User: The target is a transcriptional regulator with an XRE-family HTH domain, from Pseudomonadota.

Target sequence: MNIGRAIRLCRTKREASQGAVARQASCSVSYLSMLENNKRDPTLSTLIRVAQALQVPVGLLFFLASEQEDLGPIDEKTAGDLMQSILASLAKPTNATAQTGEQHG

Starting nanobody: QVQLVESGGGLVQPGGSLRLSCAASGRLFELDQMNWVRQPPGKGLEWVSGIFVWRGFTNYADSVEGRFTIIRDNDKKMVYLQMTSLKTEDTAVYYCARTDVLDPHKIYEGQGTQVTVSS

This is the structural model for those sequences.
């Protein structure tokens, strides 16, 4: 499990500073820096606040942090299918635009 | 900015093989899921296959599993779809699509490449 790398990758993708994310997550910049460098194990409540600040579901954050050994008996095919299902349920207002000829606003 | 260019489509006979290519550009390719989706004549979009670039996890629609293989080439930033045992129902415009896993509502698609499976 590499939660620090997952946090850093998500923050970098959002183009957000450590200061901005720490403020939104109600933690210090130094604490967030230590999380990103794997110098601290975060509490679940802290991870939820950091995920919210990054606008990423906490479940997705854990999946991005996972390594093969964290998946246990789940093989690569099953892991890929699970992720696809998560992305499909989170993806697109295609639910809104896939309705026959009707715009969802 | 993400750019996707598909190629490799064409006319093949049933039972034949074809390999589609997708050239991807832009930042953070490693954090994305690359997908193949298709639109059969007169029908909506149908997801075919995906690969999570950072971990290499692959998945396939039931209708193509065992016949299609999604492949990545990280050095060339290319994704391929190797199609074998083609059936007439595989006839469609095939699109390469990039899903931003952090914003799955943001989907980037190419222009598409036509695959026609016909006797």

Reply: All structures and binding outcomes here are computed predictions, not measurements.

User: Numbering each chain sequentially, is the design with p.Leu31Ile and p.Thr58Ala a better binder than the template, meaning the best design so far?

Reply: No, they're predicted to be on par, so the start remains the template. One swap moves a side-chain branch in CDR1, the first binding loop, and the other removes a hydroxyl in CDR2. Neither design has a reliable placement on the target.

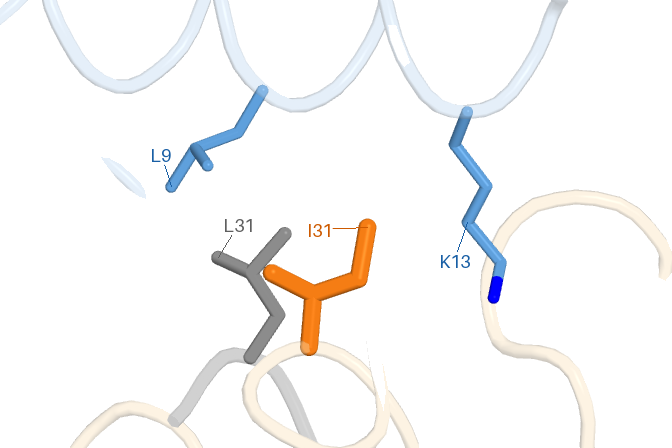
The p.Leu31Ile swap with target Leu9 and Lys13, showing the old side chain gray, the new one orange and target residues blue. These views use one predicted model apiece and draw its polar contacts as dashes; some don't hold up in repeat predictions, and the text doesn't count them.

User: Do p.Phe52Pro and p.Pro104Ala make it bind better?

Reply: No, it's predicted to bind worse. CDR2 trades an aromatic ring for backbone-restricting proline, while CDR3 loses a proline. Either could alter loop shape, but there are no trustworthy contacts to consult.

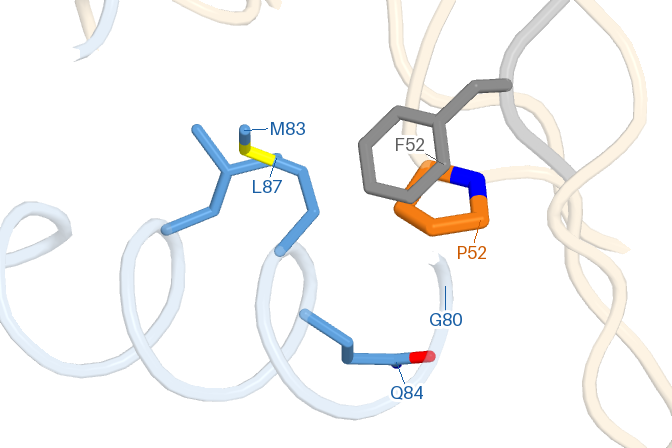
The p.Phe52Pro swap with target Gly80, Met83, Gln84 and Leu87.

User: How does binding shift, if at all, with p.Phe52Val, p.Phe57Glu and p.Asn59Ser?

Reply: Predicted binding shifts downward. The CDR2 region loses two aromatic rings and an amide, and gains a negative charge. Less hydrophobic surface may be the cost, though the binder's placement is uncertain.

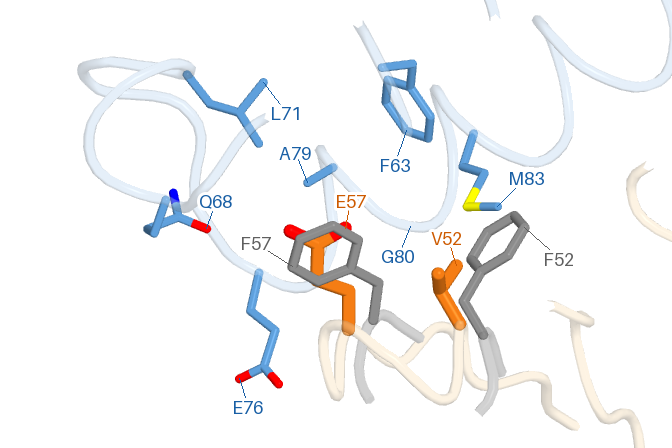
The p.Phe57Glu and p.Phe52Val swaps with target Phe63, Leu71, Glu76, Ala79 and Met83.

User: Does p.Leu102Lys improve binding, or is it a liability?

Reply: It's a predicted liability. A hydrophobic CDR3 side chain becomes long and positively charged. The site may prefer nonpolar chemistry, but neither design docks clearly enough to show why.

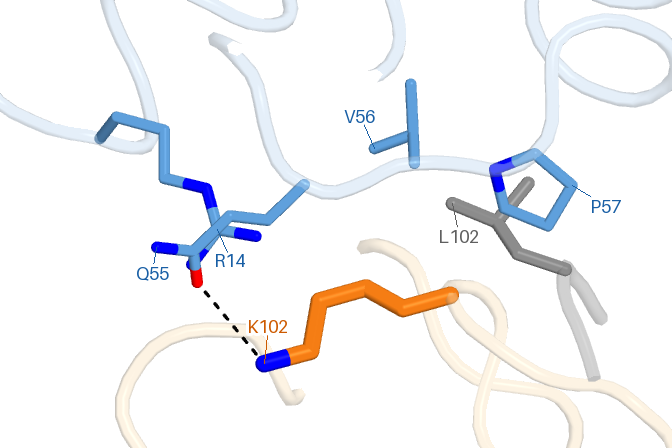
The p.Leu102Lys swap, with the old binder laid onto the new pose, and target Arg14, Gln55, Val56 and Pro57.

User: Is the p.Phe52Leu design a better binder than the template?

Reply: No, it's modelled as a poorer binder. Leucine keeps this CDR2 position hydrophobic, so the ring's size or flatness may matter, although dependable contacts are lacking.

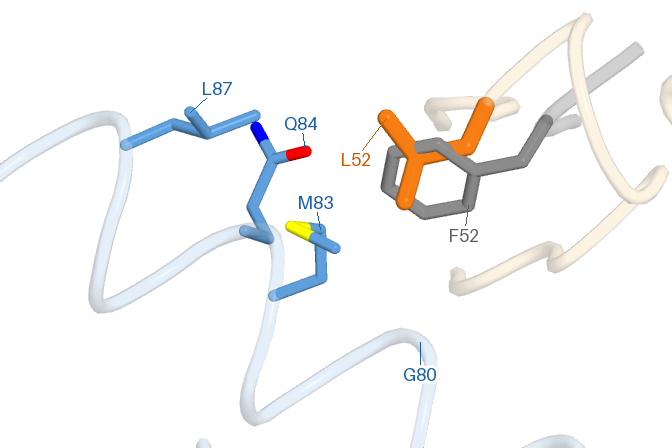
The p.Phe52Leu swap with target Gly80, Met83, Gln84 and Leu87.

User: Do p.Gln33Val and p.Asp100Ser make it bind better?

Reply: No, it's expected to bind worse. CDR1 loses a hydrogen-bonding amide and CDR3 a negative charge. With both changed together and no settled pose, the cause stays open.

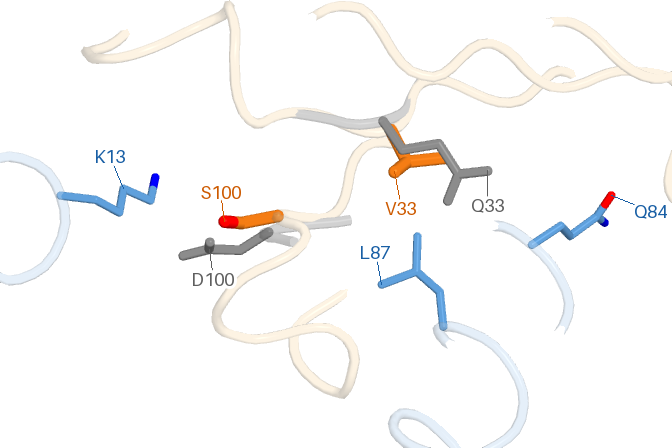
The p.Gln33Val and p.Asp100Ser swaps with target Lys13, Gln84 and Leu87.

User: How does binding shift, if at all, with p.Leu28Val?

Reply: It shifts upward in the predictions, and this design becomes the template. With Leu28 the binder has no reliable placement. Now its Val28, in CDR1, rests against Leu9, Thr12 and Lys13 on a target helix, with a backbone hydrogen bond to that lysine. The shorter, beta-branched side chain may let the loop sit closer to the helix.

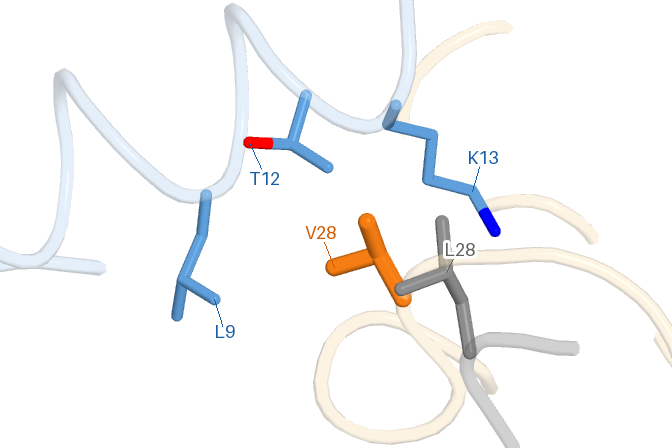
The p.Leu28Val swap with target Leu9, Thr12 and Lys13.

User: Do p.Val28His and p.Arg55Ser improve binding, or are they a liability?

Reply: Together they're a predicted liability. In the template, binder Val28 lies against the helix, while binder Arg55 hydrogen-bonds to target Gln68 and the Ser66 backbone and touches Glu67. With a bulkier, polar histidine and a short serine, the pose becomes uncertain. Either swap could be responsible.

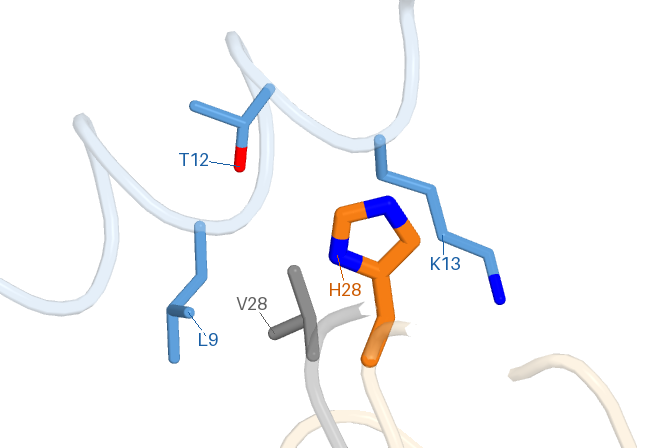
The p.Val28His swap with target Leu9, Thr12 and Lys13.

User: With binder Val28 in place, does p.Phe52Leu give a better binder?

Reply: No, it again gives a poorer predicted binder. The template's Phe52 lies across target Gly80, Met83, Gln84 and Leu87, whereas the leucine design has no clear placement. A broad ring plausibly covers this helix face better than leucine can.

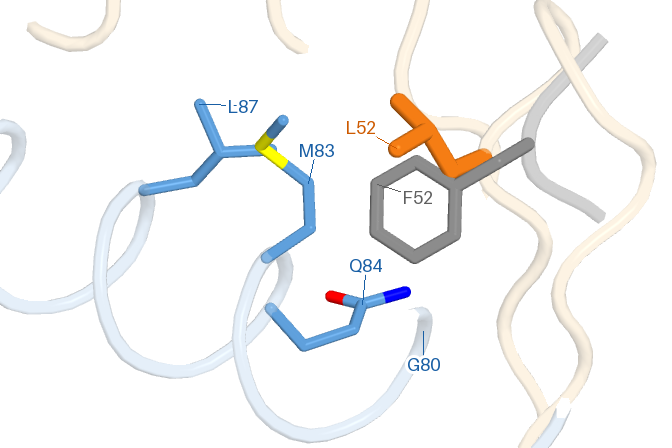
The p.Phe52Leu swap with target Gly80, Met83, Gln84 and Leu87.

User: Do p.Arg27Leu, p.Asp103Pro and p.Pro104Leu make it bind better?

Reply: No, it's computed to bind worse. The template has salt bridges from binder Arg27 to target Glu15 and from binder Asp103 to target Arg14, and its Pro104 nestles against target Leu87, Leu90 and Ala91. The swaps remove both charges and move the proline, and the pose is no longer dependable. Lost charge pairing or a reshaped CDR3 could explain it.

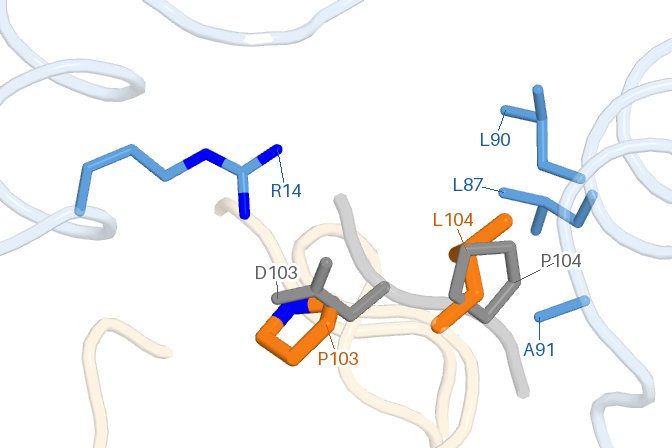
The p.Pro104Leu and p.Asp103Pro swaps with target Arg14, Leu87, Leu90 and Ala91.

User: How does binding shift, if at all, with p.Met34Ile, p.His105Gly and p.Ile107Thr?

Reply: Modelled binding shifts upward, and all three swaps enter the template. Binder position 34 has no lasting target contact either way. Binder His105 leans on target Ala91, which glycine only grazes, and binder Thr107 brushes Glu102 and Gln103 in the target's tail, where isoleucine makes no consistent contact. These faint contacts don't explain the gain.

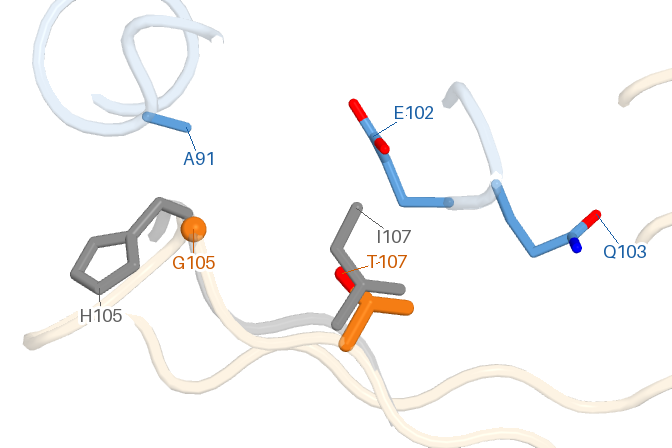
The p.His105Gly and p.Ile107Thr swaps with target Ala91, Glu102 and Gln103.

User: Do p.Phe52Leu and p.Arg55Val improve binding, or are they a liability?

Reply: They're a severe predicted liability. The binder gives up the ring covering target Gly80, Met83, Gln84 and Leu87, along with the arginine that hydrogen-bonds to target Ser66 and Gln68. Valine's side chain cannot make such bonds. No reliable pose remains, perhaps because two CDR2 anchors weaken at once.

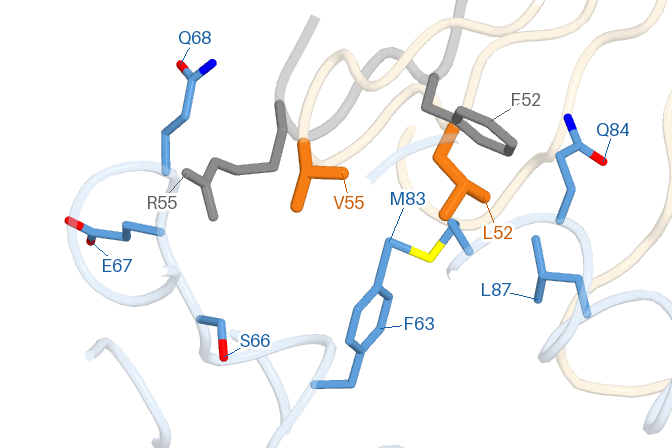
The p.Phe52Leu and p.Arg55Val swaps with target Ser66, Glu67, Gln68, Met83, Gln84 and Leu87.

User: Is the p.Asp100Gln design a better binder than the template?

Reply: No, it's predicted to be far poorer. Both side chains touch target Lys13, but the pose moves. Binder Arg27 loses its packing against that lysine, binder Val28 its backbone hydrogen bond to it, and binder Leu31 its contact with target Cys10. A short, negative aspartate beside the positive lysine may help keep CDR1 seated, even without a modelled salt bridge.

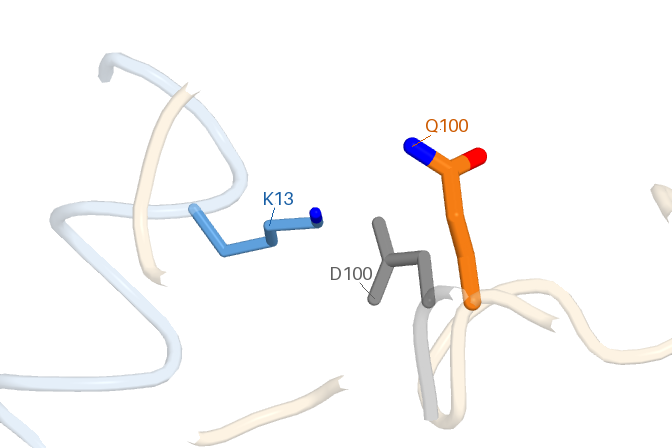
The p.Asp100Gln swap with target Lys13.

User: Do p.Phe57Trp and p.Gly105His make it bind better?

Reply: Yes, predicted binding goes up, and both join the template. Binder Phe57 contacts target Phe63, Glu76, Ala79 and Gly80; tryptophan leaves the glycine, keeps the rest and reaches target Leu71 and Met83. The restored binder His105, like glycine, only skims target Ala91.

Elsewhere, binder Glu30 gains a salt bridge to target Arg5 and contact with Leu9, and binder Asn35 takes over from Gln33 in hydrogen-bonding to target Gln84. Some CDR1 packing against target Lys13 and Leu64 is lost. The larger ring plausibly fills a hydrophobic patch better, but neither swap is tested alone.

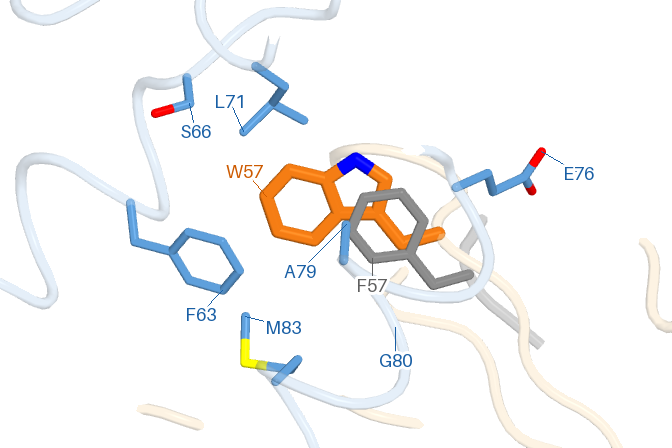
The p.Phe57Trp swap with target Phe63, Leu71, Glu76, Ala79, Gly80 and Met83.

User: How does binding shift, if at all, with p.Trp54Glu?

Reply: It's expected to shift downward. Binder Trp54 spreads over target Arg5, Ala6, Leu9 and Leu64, whereas glutamate offers only a salt bridge to that arginine. Among other rearrangements, binder Phe52 and Arg55 lose contacts with target Leu64. The charge pair apparently cannot repay the loss of broad nonpolar packing.

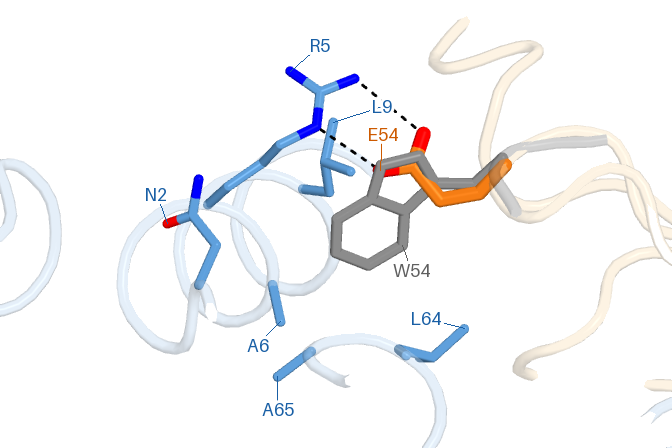
The p.Trp54Glu swap with target Asn2, Arg5, Ala6, Leu9, Leu64 and Ala65.

User: Does p.Arg55Met improve binding, or is it a liability?

Reply: It's a major liability in the predictions. Binder Arg55 hydrogen-bonds to the backbone of target Leu64, Ala65 and Ser66, where a helix ends. Methionine lies against target Leu64 and Met83 instead, and binder Glu30 loses its salt bridge to target Arg5. Exposed carbonyls at a helix end probably suit arginine's hydrogen-bond donors, which methionine's side chain lacks.

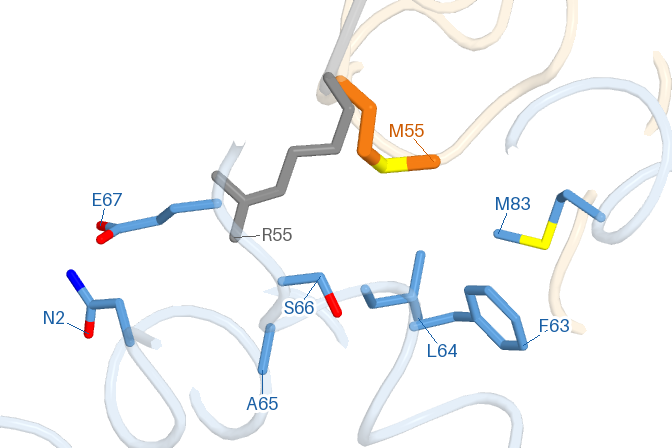
The p.Arg55Met swap with target Leu64, Ala65, Ser66, Glu67 and Met83.

User: Is the p.Ile34Met design a better binder than the template?

Reply: Yes, it's the better predicted binder and becomes the template, restoring the starting methionine. Neither residue holds a contact with the target, so the interface offers no explanation. This position usually faces a nanobody's core, where methionine might support CDR1 better.

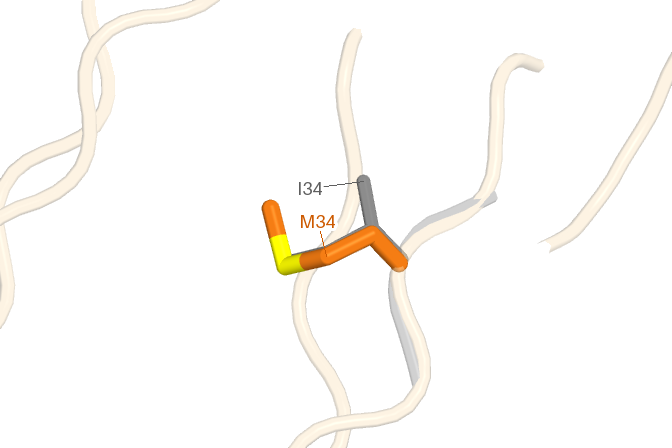
The p.Ile34Met swap, with no target residue close enough to be drawn.

User: Do p.Gly50Gln, p.Val101Leu and p.Pro104Phe make it bind better?

Reply: No, it's predicted to bind far worse. Binder position 50 just grazes target Gln84 either way. Binder Leu101 keeps valine's contact with target Leu87 but loses Leu64, while binder Phe104 adds target Leu60 to proline's partners. Other contacts rearrange, and binder Asn35 loses its hydrogen bond to target Gln84. Added bulk or the loss of proline's rigidity may disturb the fit, though no single swap can be blamed.

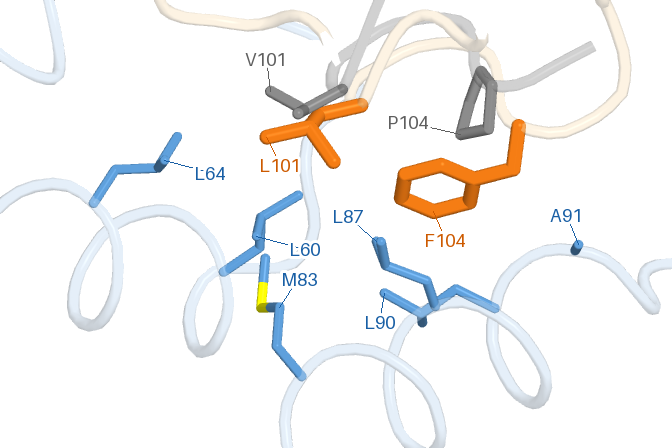
The p.Pro104Phe and p.Val101Leu swaps with target Leu60, Leu64, Met83, Leu87, Leu90 and Ala91.

User: Which design ranks best overall, and what does this target want from a binder?

Reply: The best differs from the start by p.Leu28Val, p.Phe57Trp and p.Ile107Thr, and is predicted to bind far better.

Final sequence: QVQLVESGGGLVQPGGSLRLSCAASGRVFELDQMNWVRQPPGKGLEWVSGIFVWRGWTNYADSVEGRFTIIRDNDKKMVYLQMTSLKTEDTAVYYCARTDVLDPHKTYEGQGTQVTVSS

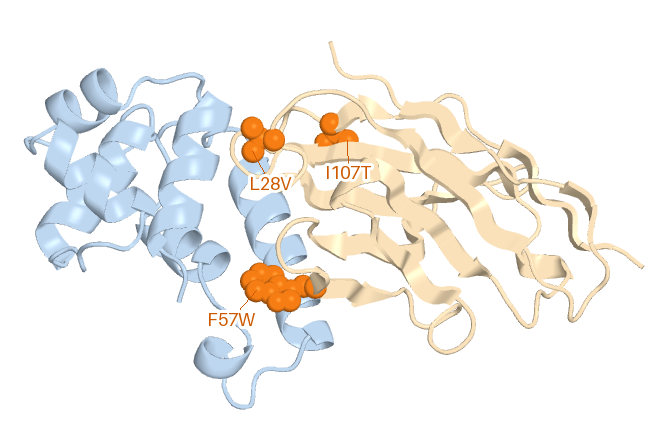
The whole final complex, with the target pale blue, the binder pale orange and side chains that differ from the start as orange spheres.

Around the target's Leu9 to Arg14 stretch of helix, the predictions favor a binder with compact Val28, short acidic Asp100 and hydrophobic Leu102. Binder Glu30, Asp32 and Asp103 pair with target Arg5, Lys13 and Arg14 respectively, though none is tested alone.

In CDR2 they favor large aromatics: binder Phe52 against target Leu64 and Met83, binder Trp54 over target Ala6, Leu9 and Leu64, and probably binder Trp57 among target Phe63, Leu71 and Met83. Binder Arg55 supplies hydrogen bonds to the target backbone. Binder Val101 and Pro104 cover target Leu87, and away from the interface methionine is preferred to isoleucine at binder position 34.

On the binder, the predictions argue against shrinking Phe52, placing glutamate at 54 or lysine at 102, neutralizing Arg55 or Asp100, and enlarging positions 50, 101 and 104 together.